The starting design was a nanobody directed at a DUF2493 domain-containing protein from Xanthocytophaga.

Target sequence: MRLAITGSRSIQECAELQEELERLPITEMIHGGAAGVDQLAAAWAISKGIKVTEIKPDYTTYGAGAPHIRNSEIVKQADKVLACWDGESKGTASTIKKAEANGKLLKVITYKPEKQIEQPPEQLELW

Starting nanobody: QVQLVESGGGLVQPGGSLRLSCAASGFISGIFSMGWYRQAPGKQRELVARFYSDGDTNYADSVKGRFTISGDNAKNTVYLQMNSLKPEDTAVYYCNALRISSGRGGYNERYWGQGTQVTVSS

Predicted complex (target, then binder):
């Protein structure tokens, strides 16, 4: 199965994504080269010896429309699309819509990253 | 836990019009999209039109310019206005909803209506 991965740039870890990927008969992973989910999935696929195809936007040819065209090409090349979505990112929502319209949406994993807890520097000063 | 109720099917002459309705009830929070599929005897079910929660729409090429999907959020209902109907539009039309739940480890579910028959014949 040729699997496209789409997802939010904000997601830097997602055990649920890895669990789903381990269950699927993947022969090729296709992604858009974005931060977050794309990099998590690409690293996983490389570790498994799975073919990875990256499709970046072609701004030279398509200008401001390049991301939309790239996302359509990702969906076109894939058999199924797996999304990992923070519920907010518009680019991921757009690719989910394209996948659904073409009957290729496999699953949407929702995940909202936890905020980093920052320790105030002054708490290290005693007394 | 989403129930979909379709209405508006029937028999019309070629060139006629019909308006399908699909009302969603139950746990409707998180509905991402609603739309219409159709299936003629001996054929695969195919997408007709979808309406997304942000107002976007999508149409099959075979119906562009003739069919219009719209939504009424106050009634949790989508409508399919079908104009200039042709015999090849004859099929059972199914409403479908995609719900995407929020939060970590959320899930998505698809719901189907019972289907409504549309017949375009002289």
């Amino acid at each position: 199965m040729r699997l496209a991965i789409t997802g939010s740039r904000s997601i830097q870890e997602c055990a649920e994504l890895q669990e789903e990927l381990e269950r699927l008969p993947i022969t090729e992973m296709i992604h858009g080269g974005a931060a977050g989910v794309d990099q998590l999935a690409a690293a996983w696929a490389i570790s498994k010896g799975i073919k990875v195809t990256e499709i970046k936007p072609d701004y030279t040819t398509y200008g401001a429309g390049a991301p939309h065209i790239r996302n359509s090409e990702i969906v076109k090349q894939a058999d199924k699309v797996l999304a990992c979505w923070d519920g907010e990112s518009k680019g991921t929502a757009s690719t989910i819509k394209k996948a659904e319209a073409n009957g290729k949406l496999l699953k949407v994993i929702t995940y909202k990253p936890e905020k980093q807890i920052e320790q105030p520097p002054e708490q290290l000063e005693l007394w | 836990q989403v129930q979909l109720v379709e209405s508006g099917g029937g028999l019309v002459q070629p060139g006629g019009s019909l308006r399908l309705s699909c009302a969603a009830s139950g746990f409707i929070s998180g509905i991402f999209s609603m739309g219409w599929y159709r299936q003629a005897p001996g054929k695969q079910r195919e997408l007709v039109a979808r309406f997304y929660s942000d107002g976007d729409t999508n149409y099959a090429d075979s119906v562009k310019g003739r069919f219009t999907i719209s939504g009424d959020n106050a009634k949790n209902t989508v409508y399919l206005q079908m104009n200039s109907l042709k015999p090849e539009d004859t099929a059972v039309y199914y409403c479908n909803a995609l719900r995407i739940s929020s939060g970590r480890g959320g899930y998505n579910e698809r719901y189907w209506g019972q289907g409504t028959q549309v017949t375009v014949s002289s």

All structures were computer models, and all effects on binding were predicted from them rather than measured. Residues are numbered sequentially along each chain, not by an antibody convention.

The nanobody sat across a target helix and the neighboring strands. Its F32 packed against target W85, I96 and K97, while its Y52, D54 and D56 gathered around K97 and its S33, R50, L98 and R110 around E100. CDR3 ran along the target strand from K107 to T110, with binder I100 resting on W85 and V108.

## Mutant 1: I28T, S29F, G55D

Combining I28T and S29F in CDR1 with G55D in CDR2 was predicted to be very harmful. None of the original residues had made steady contact with the target, yet the mutant could not be placed reliably. Lost contacts at these positions did not explain this, though altered loop shapes might have.

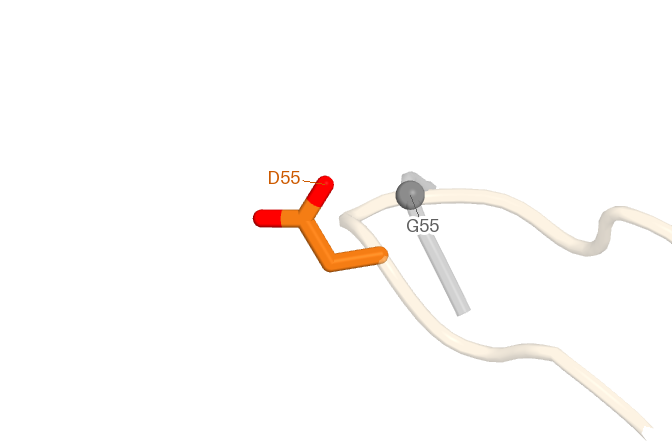
G55D is overlaid on the earlier pose, with the old side chain gray and the new one orange; target residues, blue in the close-ups, are too distant to appear here. In every panel, a dashed line is a polar contact in that particular model; the text follows the consensus of the predictions, so the two can differ.

## Mutant 2: Y52R

Y52R in CDR2 gave a much poorer predicted binder than the starting design. The tyrosine had lain against target K97, whereas the arginine mutant had no dependable pose. Putting a positive charge beside that lysine probably replaced useful packing with repulsion.

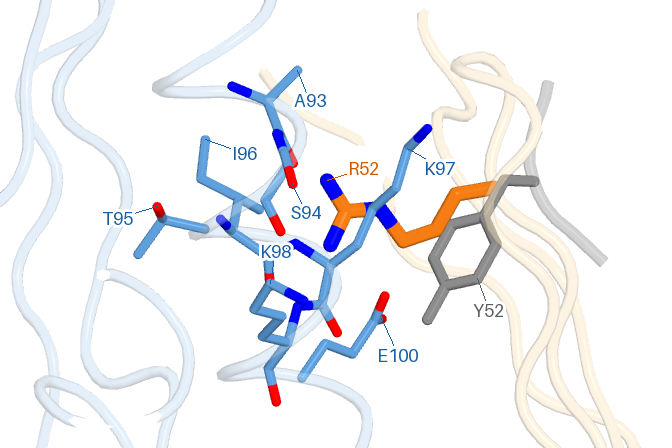
Y52R is overlaid on the earlier pose beside target residues including I96, K97 and E100.

## Mutant 3: D54P, Y107R, N108R

With D54P in CDR2 and Y107R and N108R in CDR3, the nanobody ranked far worse. Binder D54 had formed a salt bridge with target K97, Y107 had grazed V108 and T110, and N108 had packed on K107 and V108 and hydrogen-bonded to the V108 backbone. No convincing complex emerged. Removing an acid and adding arginines near target lysines may have contributed, but the mutations were not separated.

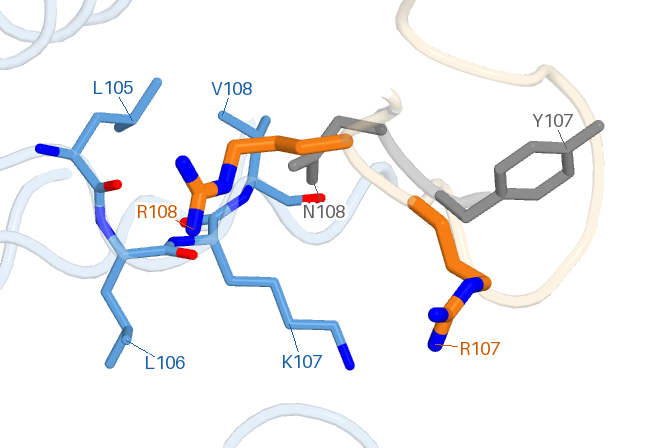
N108R and Y107R are superimposed on the earlier pose near target L105, L106, K107 and V108.

## Mutant 4: R50Q

R50Q in CDR2 was predicted to be harmless, ranking about level with the starting design. Packing and a salt bridge with target E100 gave way to a hydrogen bond with the same glutamate, suggesting that a neutral polar partner sufficed here. The mutation was not kept.

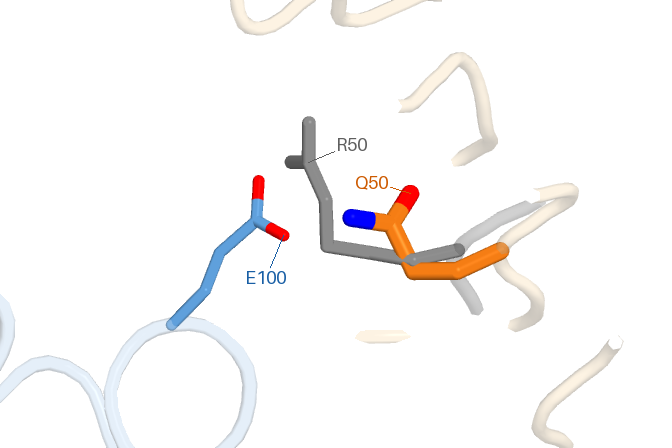
R50Q is shown with target E100.

## Mutant 5: G103D

The modelled interaction got stronger with G103D in CDR3. The glycine backbone had hydrogen-bonded to target T110, which the aspartate only brushed. Elsewhere, binder N108 gained a backbone-to-backbone hydrogen bond with target V108. Binder R104 lost its salt bridge to E13 and its packing on E16, and G106 lost a hydrogen bond to T110. Replacing a flexible glycine may have favored a loop shape that paired better with the target strand. This mutant became the working design.

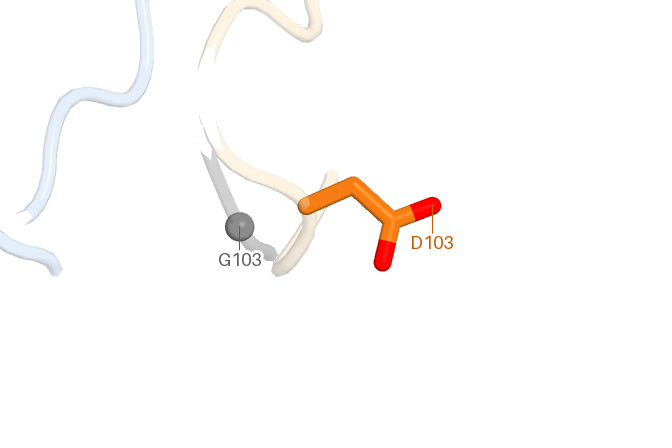
G103D is shown with no target residue near enough to draw.

## Mutant 6: S101T

Adding S101T in CDR3 was predicted to destabilize the complex, and it was dropped. Serine and threonine both hydrogen-bonded to target T110 through their backbone, so the contacts offered no explanation.

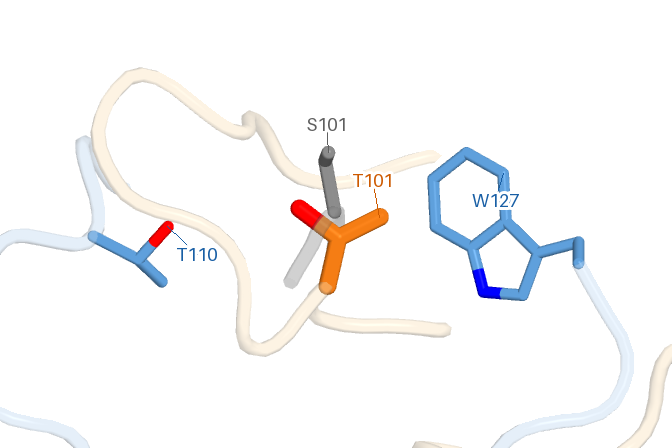
S101T is shown with target T110 and W127.

## Mutant 7: F32I, N58W, I100W

F32I, N58W and I100W, one in each CDR, together ranked far below the working design. Binder F32 and I100 had covered the hydrophobic patch around target W85, while N58 had scarcely reached A101. The mutant's placement was uncertain. Reshaping both residues on that patch could have spoiled the fit, although this mutant alone could not assign blame.

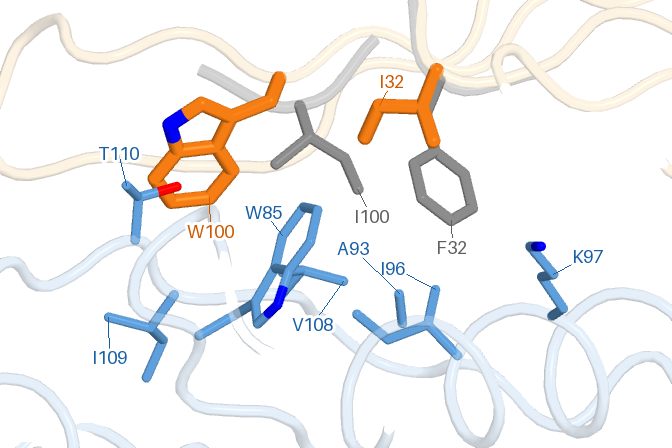
I100W and F32I are overlaid on the earlier pose near target residues including W85, I96, K97 and V108.

## Mutant 8: F32I

On its own, F32I in CDR1 was predicted to be very harmful. The phenylalanine had packed against target W85, I96 and K97, and with isoleucine no reliable pose remained. A shorter, branched side chain presumably could not replace the broad ring. This mutation could have accounted for the previous result, though that did not clear either tryptophan.

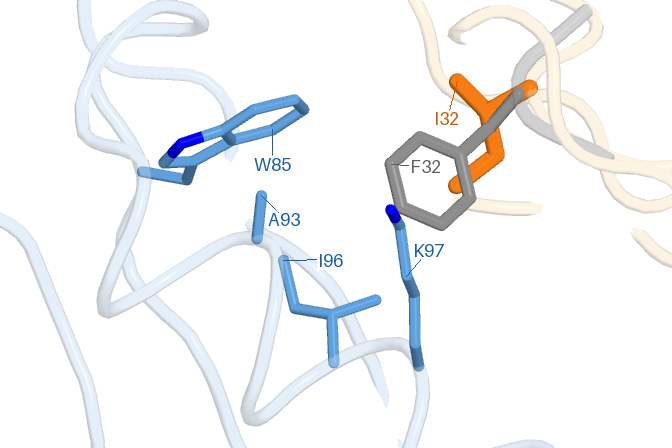
F32I is shown with target W85, A93, I96 and K97.

## Mutant 9: S102T

S102T in CDR3 produced a better predicted binder. The serine had lightly touched target T110 and K112, and the threonine made no steady contact. However, binder F32 gained packing on target A93, and R104 gained a hydrogen bond to the K112 backbone, so the benefit was probably indirect. S102T joined G103D in the working design.

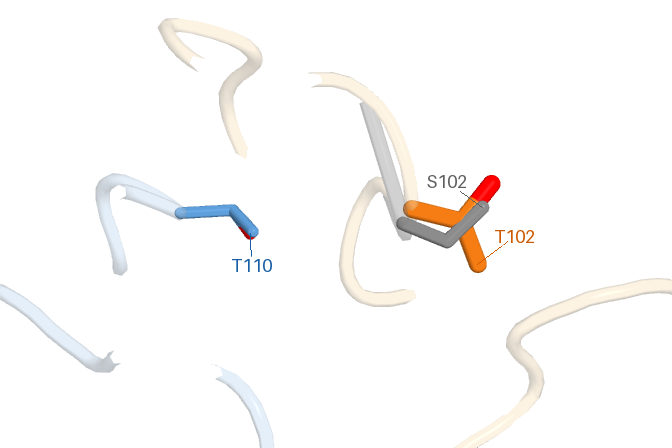
S102T is shown with target T110.

## Mutant 10: S101L, T102I, N108D

The CDR3 mutations S101L, T102I and N108D were together predicted to stabilize the complex. Unlike the threonine before it, I102 packed against target D86, G87 and T110. L101 only grazed T110, losing the serine's backbone hydrogen bond. D108 preserved the asparagine's packing and its hydrogen bonds to the V108 backbone, while bringing a negative charge next to target K107.

Binder R110 traded its salt bridge with E100 for hydrogen bonds to the backbone of target L105 and L106, and G106 regained its bond to T110. The contacts that had arrived with S102T disappeared. New packing and better charge matching were plausible reasons for the gain, but no mutation was isolated. All three were carried forward.

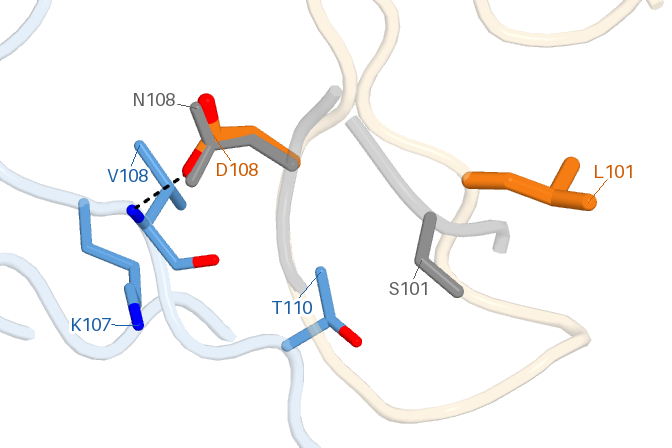
N108D and S101L are shown with target K107, V108 and T110.

## Mutant 11: Y52R

In the updated working design, Y52R was predicted to destabilize the complex severely. The CDR2 tyrosine had still packed on target K97, and its replacement again left no trustworthy pose. The revised CDR3 apparently could not offset an arginine beside that lysine.

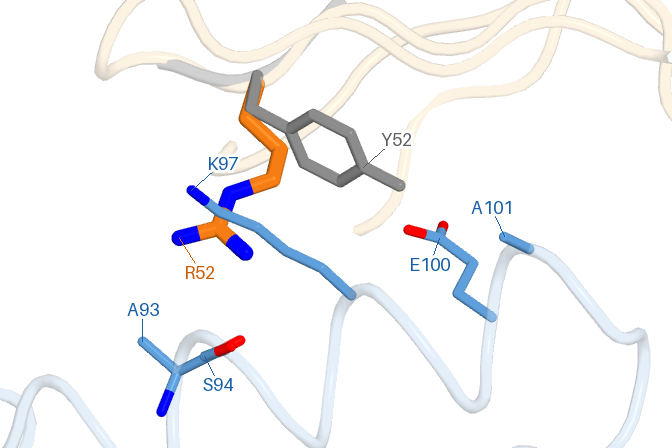
Y52R is overlaid on the earlier pose near target A93, S94, K97, E100 and A101.

## Mutant 12: F32Y, R50L, G105Q

With F32Y in CDR1, R50L in CDR2 and G105Q in CDR3, the modelled interaction got weaker. Y32 retained packing on target I96 but not on W85 or K97, and L50 touched E100 without a salt bridge. Q105 packed on Y111, where the glycine had only brushed T110.

The pose shifted, giving binder Y52 and N58 new hydrogen bonds to the target helix backbone. Meanwhile I102 came off target T110, and R110 lost its bonds to L105 and L106. The tyrosine hydroxyl may have suited the hydrophobic patch poorly, although any of the mutations could have contributed.

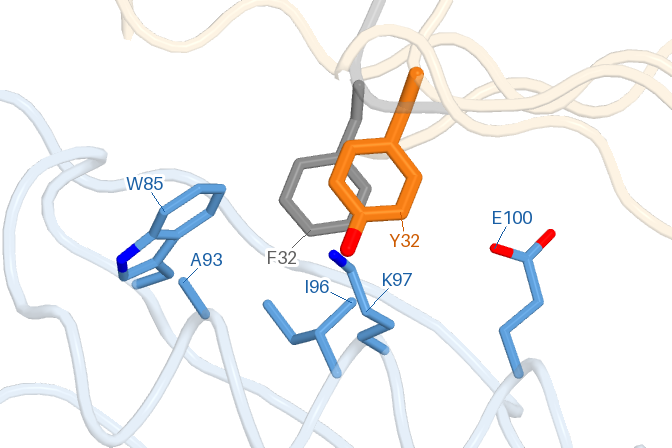
F32Y is shown with target W85, A93, I96, K97 and E100.

## Mutant 13: S33R, D54E, L101S

S33R in CDR1, D54E in CDR2 and the CDR3 reversion L101S ranked far worse as a set. Locally, each looked reasonable: R33 replaced a hydrogen bond to target E100 with packing and a salt bridge, E54 kept the bridge to K97, and S101 recovered its backbone bond to T110. Binder Y52 also gained a hydrogen bond to E100. However, framework L47 lost its packing on target A101, and R110 lost its bonds to L105 and L106. The longer side chains may have made their contacts at the expense of the surrounding fit.

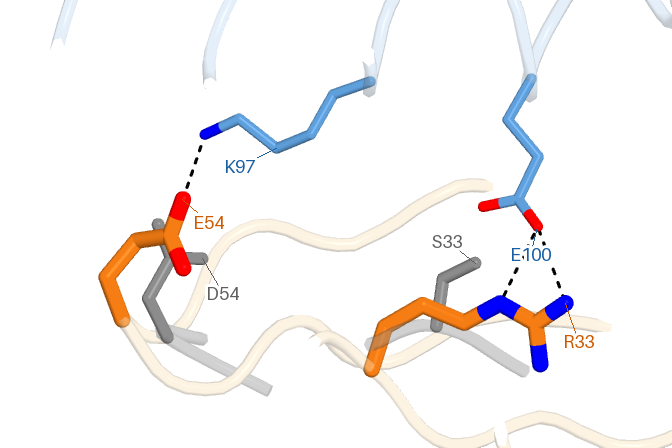
S33R and D54E are shown with target K97 and E100.

## Mutant 14: S33Q, L101N, G106L

Pairing S33Q in CDR1 with L101N and G106L in CDR3 made a much poorer predicted binder, with no clear binding position. Binder S33 had hydrogen-bonded to target E100, L101 had made little contact, and G106 had bonded to T110 through its backbone. Added bulk at 33 or 106 could have obstructed these close approaches.

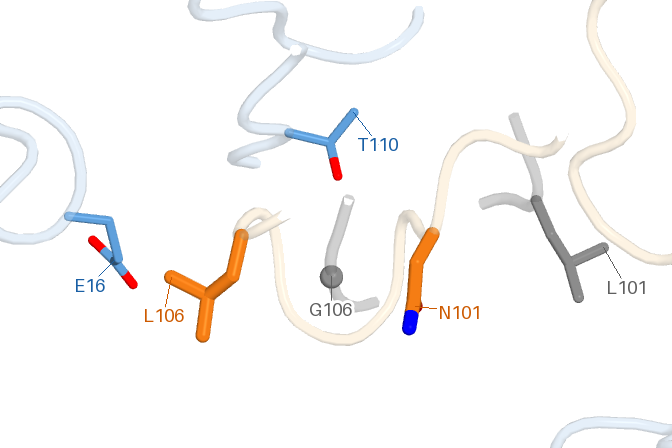
G106L and L101N are shown with target E16 and T110.

## Mutant 15: S33N

The single CDR1 mutation S33N was predicted to be very harmful. Asparagine could in principle have replaced the serine's hydrogen bond to target E100, but the mutant could not be positioned with confidence. This suggested little room for even a modestly larger side chain.

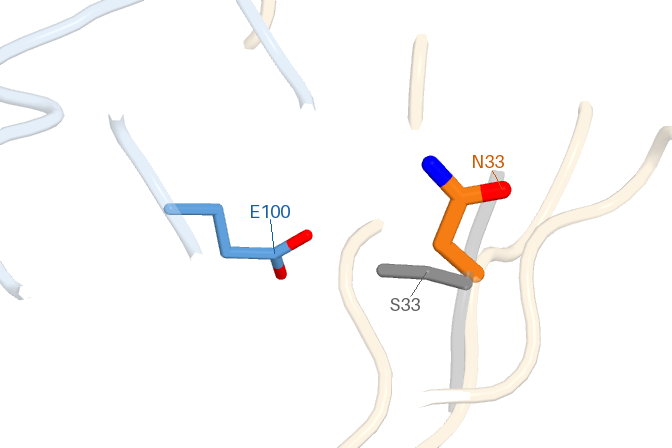
S33N is superimposed on the earlier pose beside target E100.

## Mutant 16: S33Y, D54Q, Y107D

The combination of S33Y, D54Q and Y107D ranked far worse than the working design and yielded no reliable pose. Binder S33 and D54 had engaged target E100 and K97. By this stage, Y107 in CDR3 had been hydrogen-bonding to target E20 and packing on E20, K107 and I109. An aspartate there might have repelled E20, but crowding at 33 and the lost charge at 54 were also plausible causes.

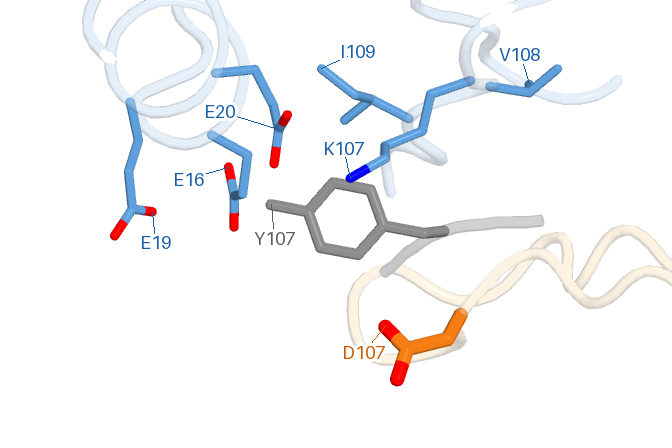
Y107D is overlaid on the earlier pose near target residues including E20, K107 and I109.

## The final design and the target's preferences

Mutant 10 was the best design overall. It carried S101L, S102I, G103D and N108D relative to the start, ranked far better than the start, and had a confidently predicted interface.

Final nanobody: QVQLVESGGGLVQPGGSLRLSCAASGFISGIFSMGWYRQAPGKQRELVARFYSDGDTNYADSVKGRFTISGDNAKNTVYLQMNSLKPEDTAVYYCNALRILIDRGGYDERYWGQGTQVTVSS

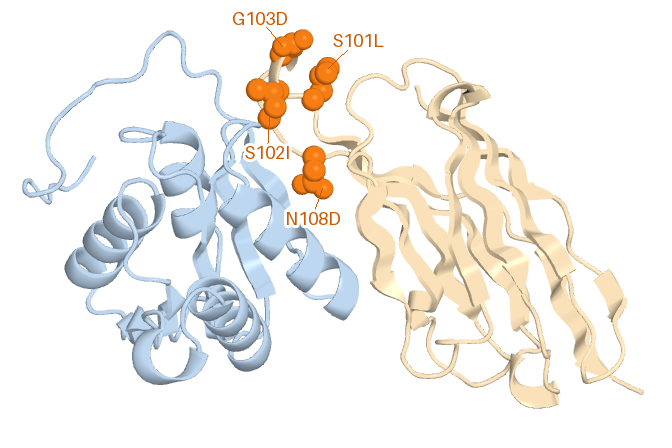
The final complex is shown with the target pale blue, the binder pale orange and the side chains that differ from the start as orange spheres.

Around the target helix, the predictions favored keeping the original contacts: phenylalanine at binder position 32 against W85, I96 and K97, tyrosine at 52 against K97, and a small serine at 33 facing E100. The best design also retained acids at 54 and 56 beside K97 and isoleucine at 100 on W85 and V108, though none was tested alone. Position 50 accepted either arginine or glutamine as a polar partner for E100.

All the predicted gains came from CDR3. The favored loop paired its backbone at 106 and 108 with target T110 and V108. It carried aspartate at 103 and, as part of a combination, leucine at 101, a hydrophobic residue at 102 and an acid at 108 near target K107. Its Y107 lay against target E20, K107 and I109.

The predictions argued against arginine at 52, anything larger than serine at 33, and loss of the phenylalanine ring at 32. Bulk at 100 or 106 and charge at 107 also deserved caution, although they appeared only alongside other mutations.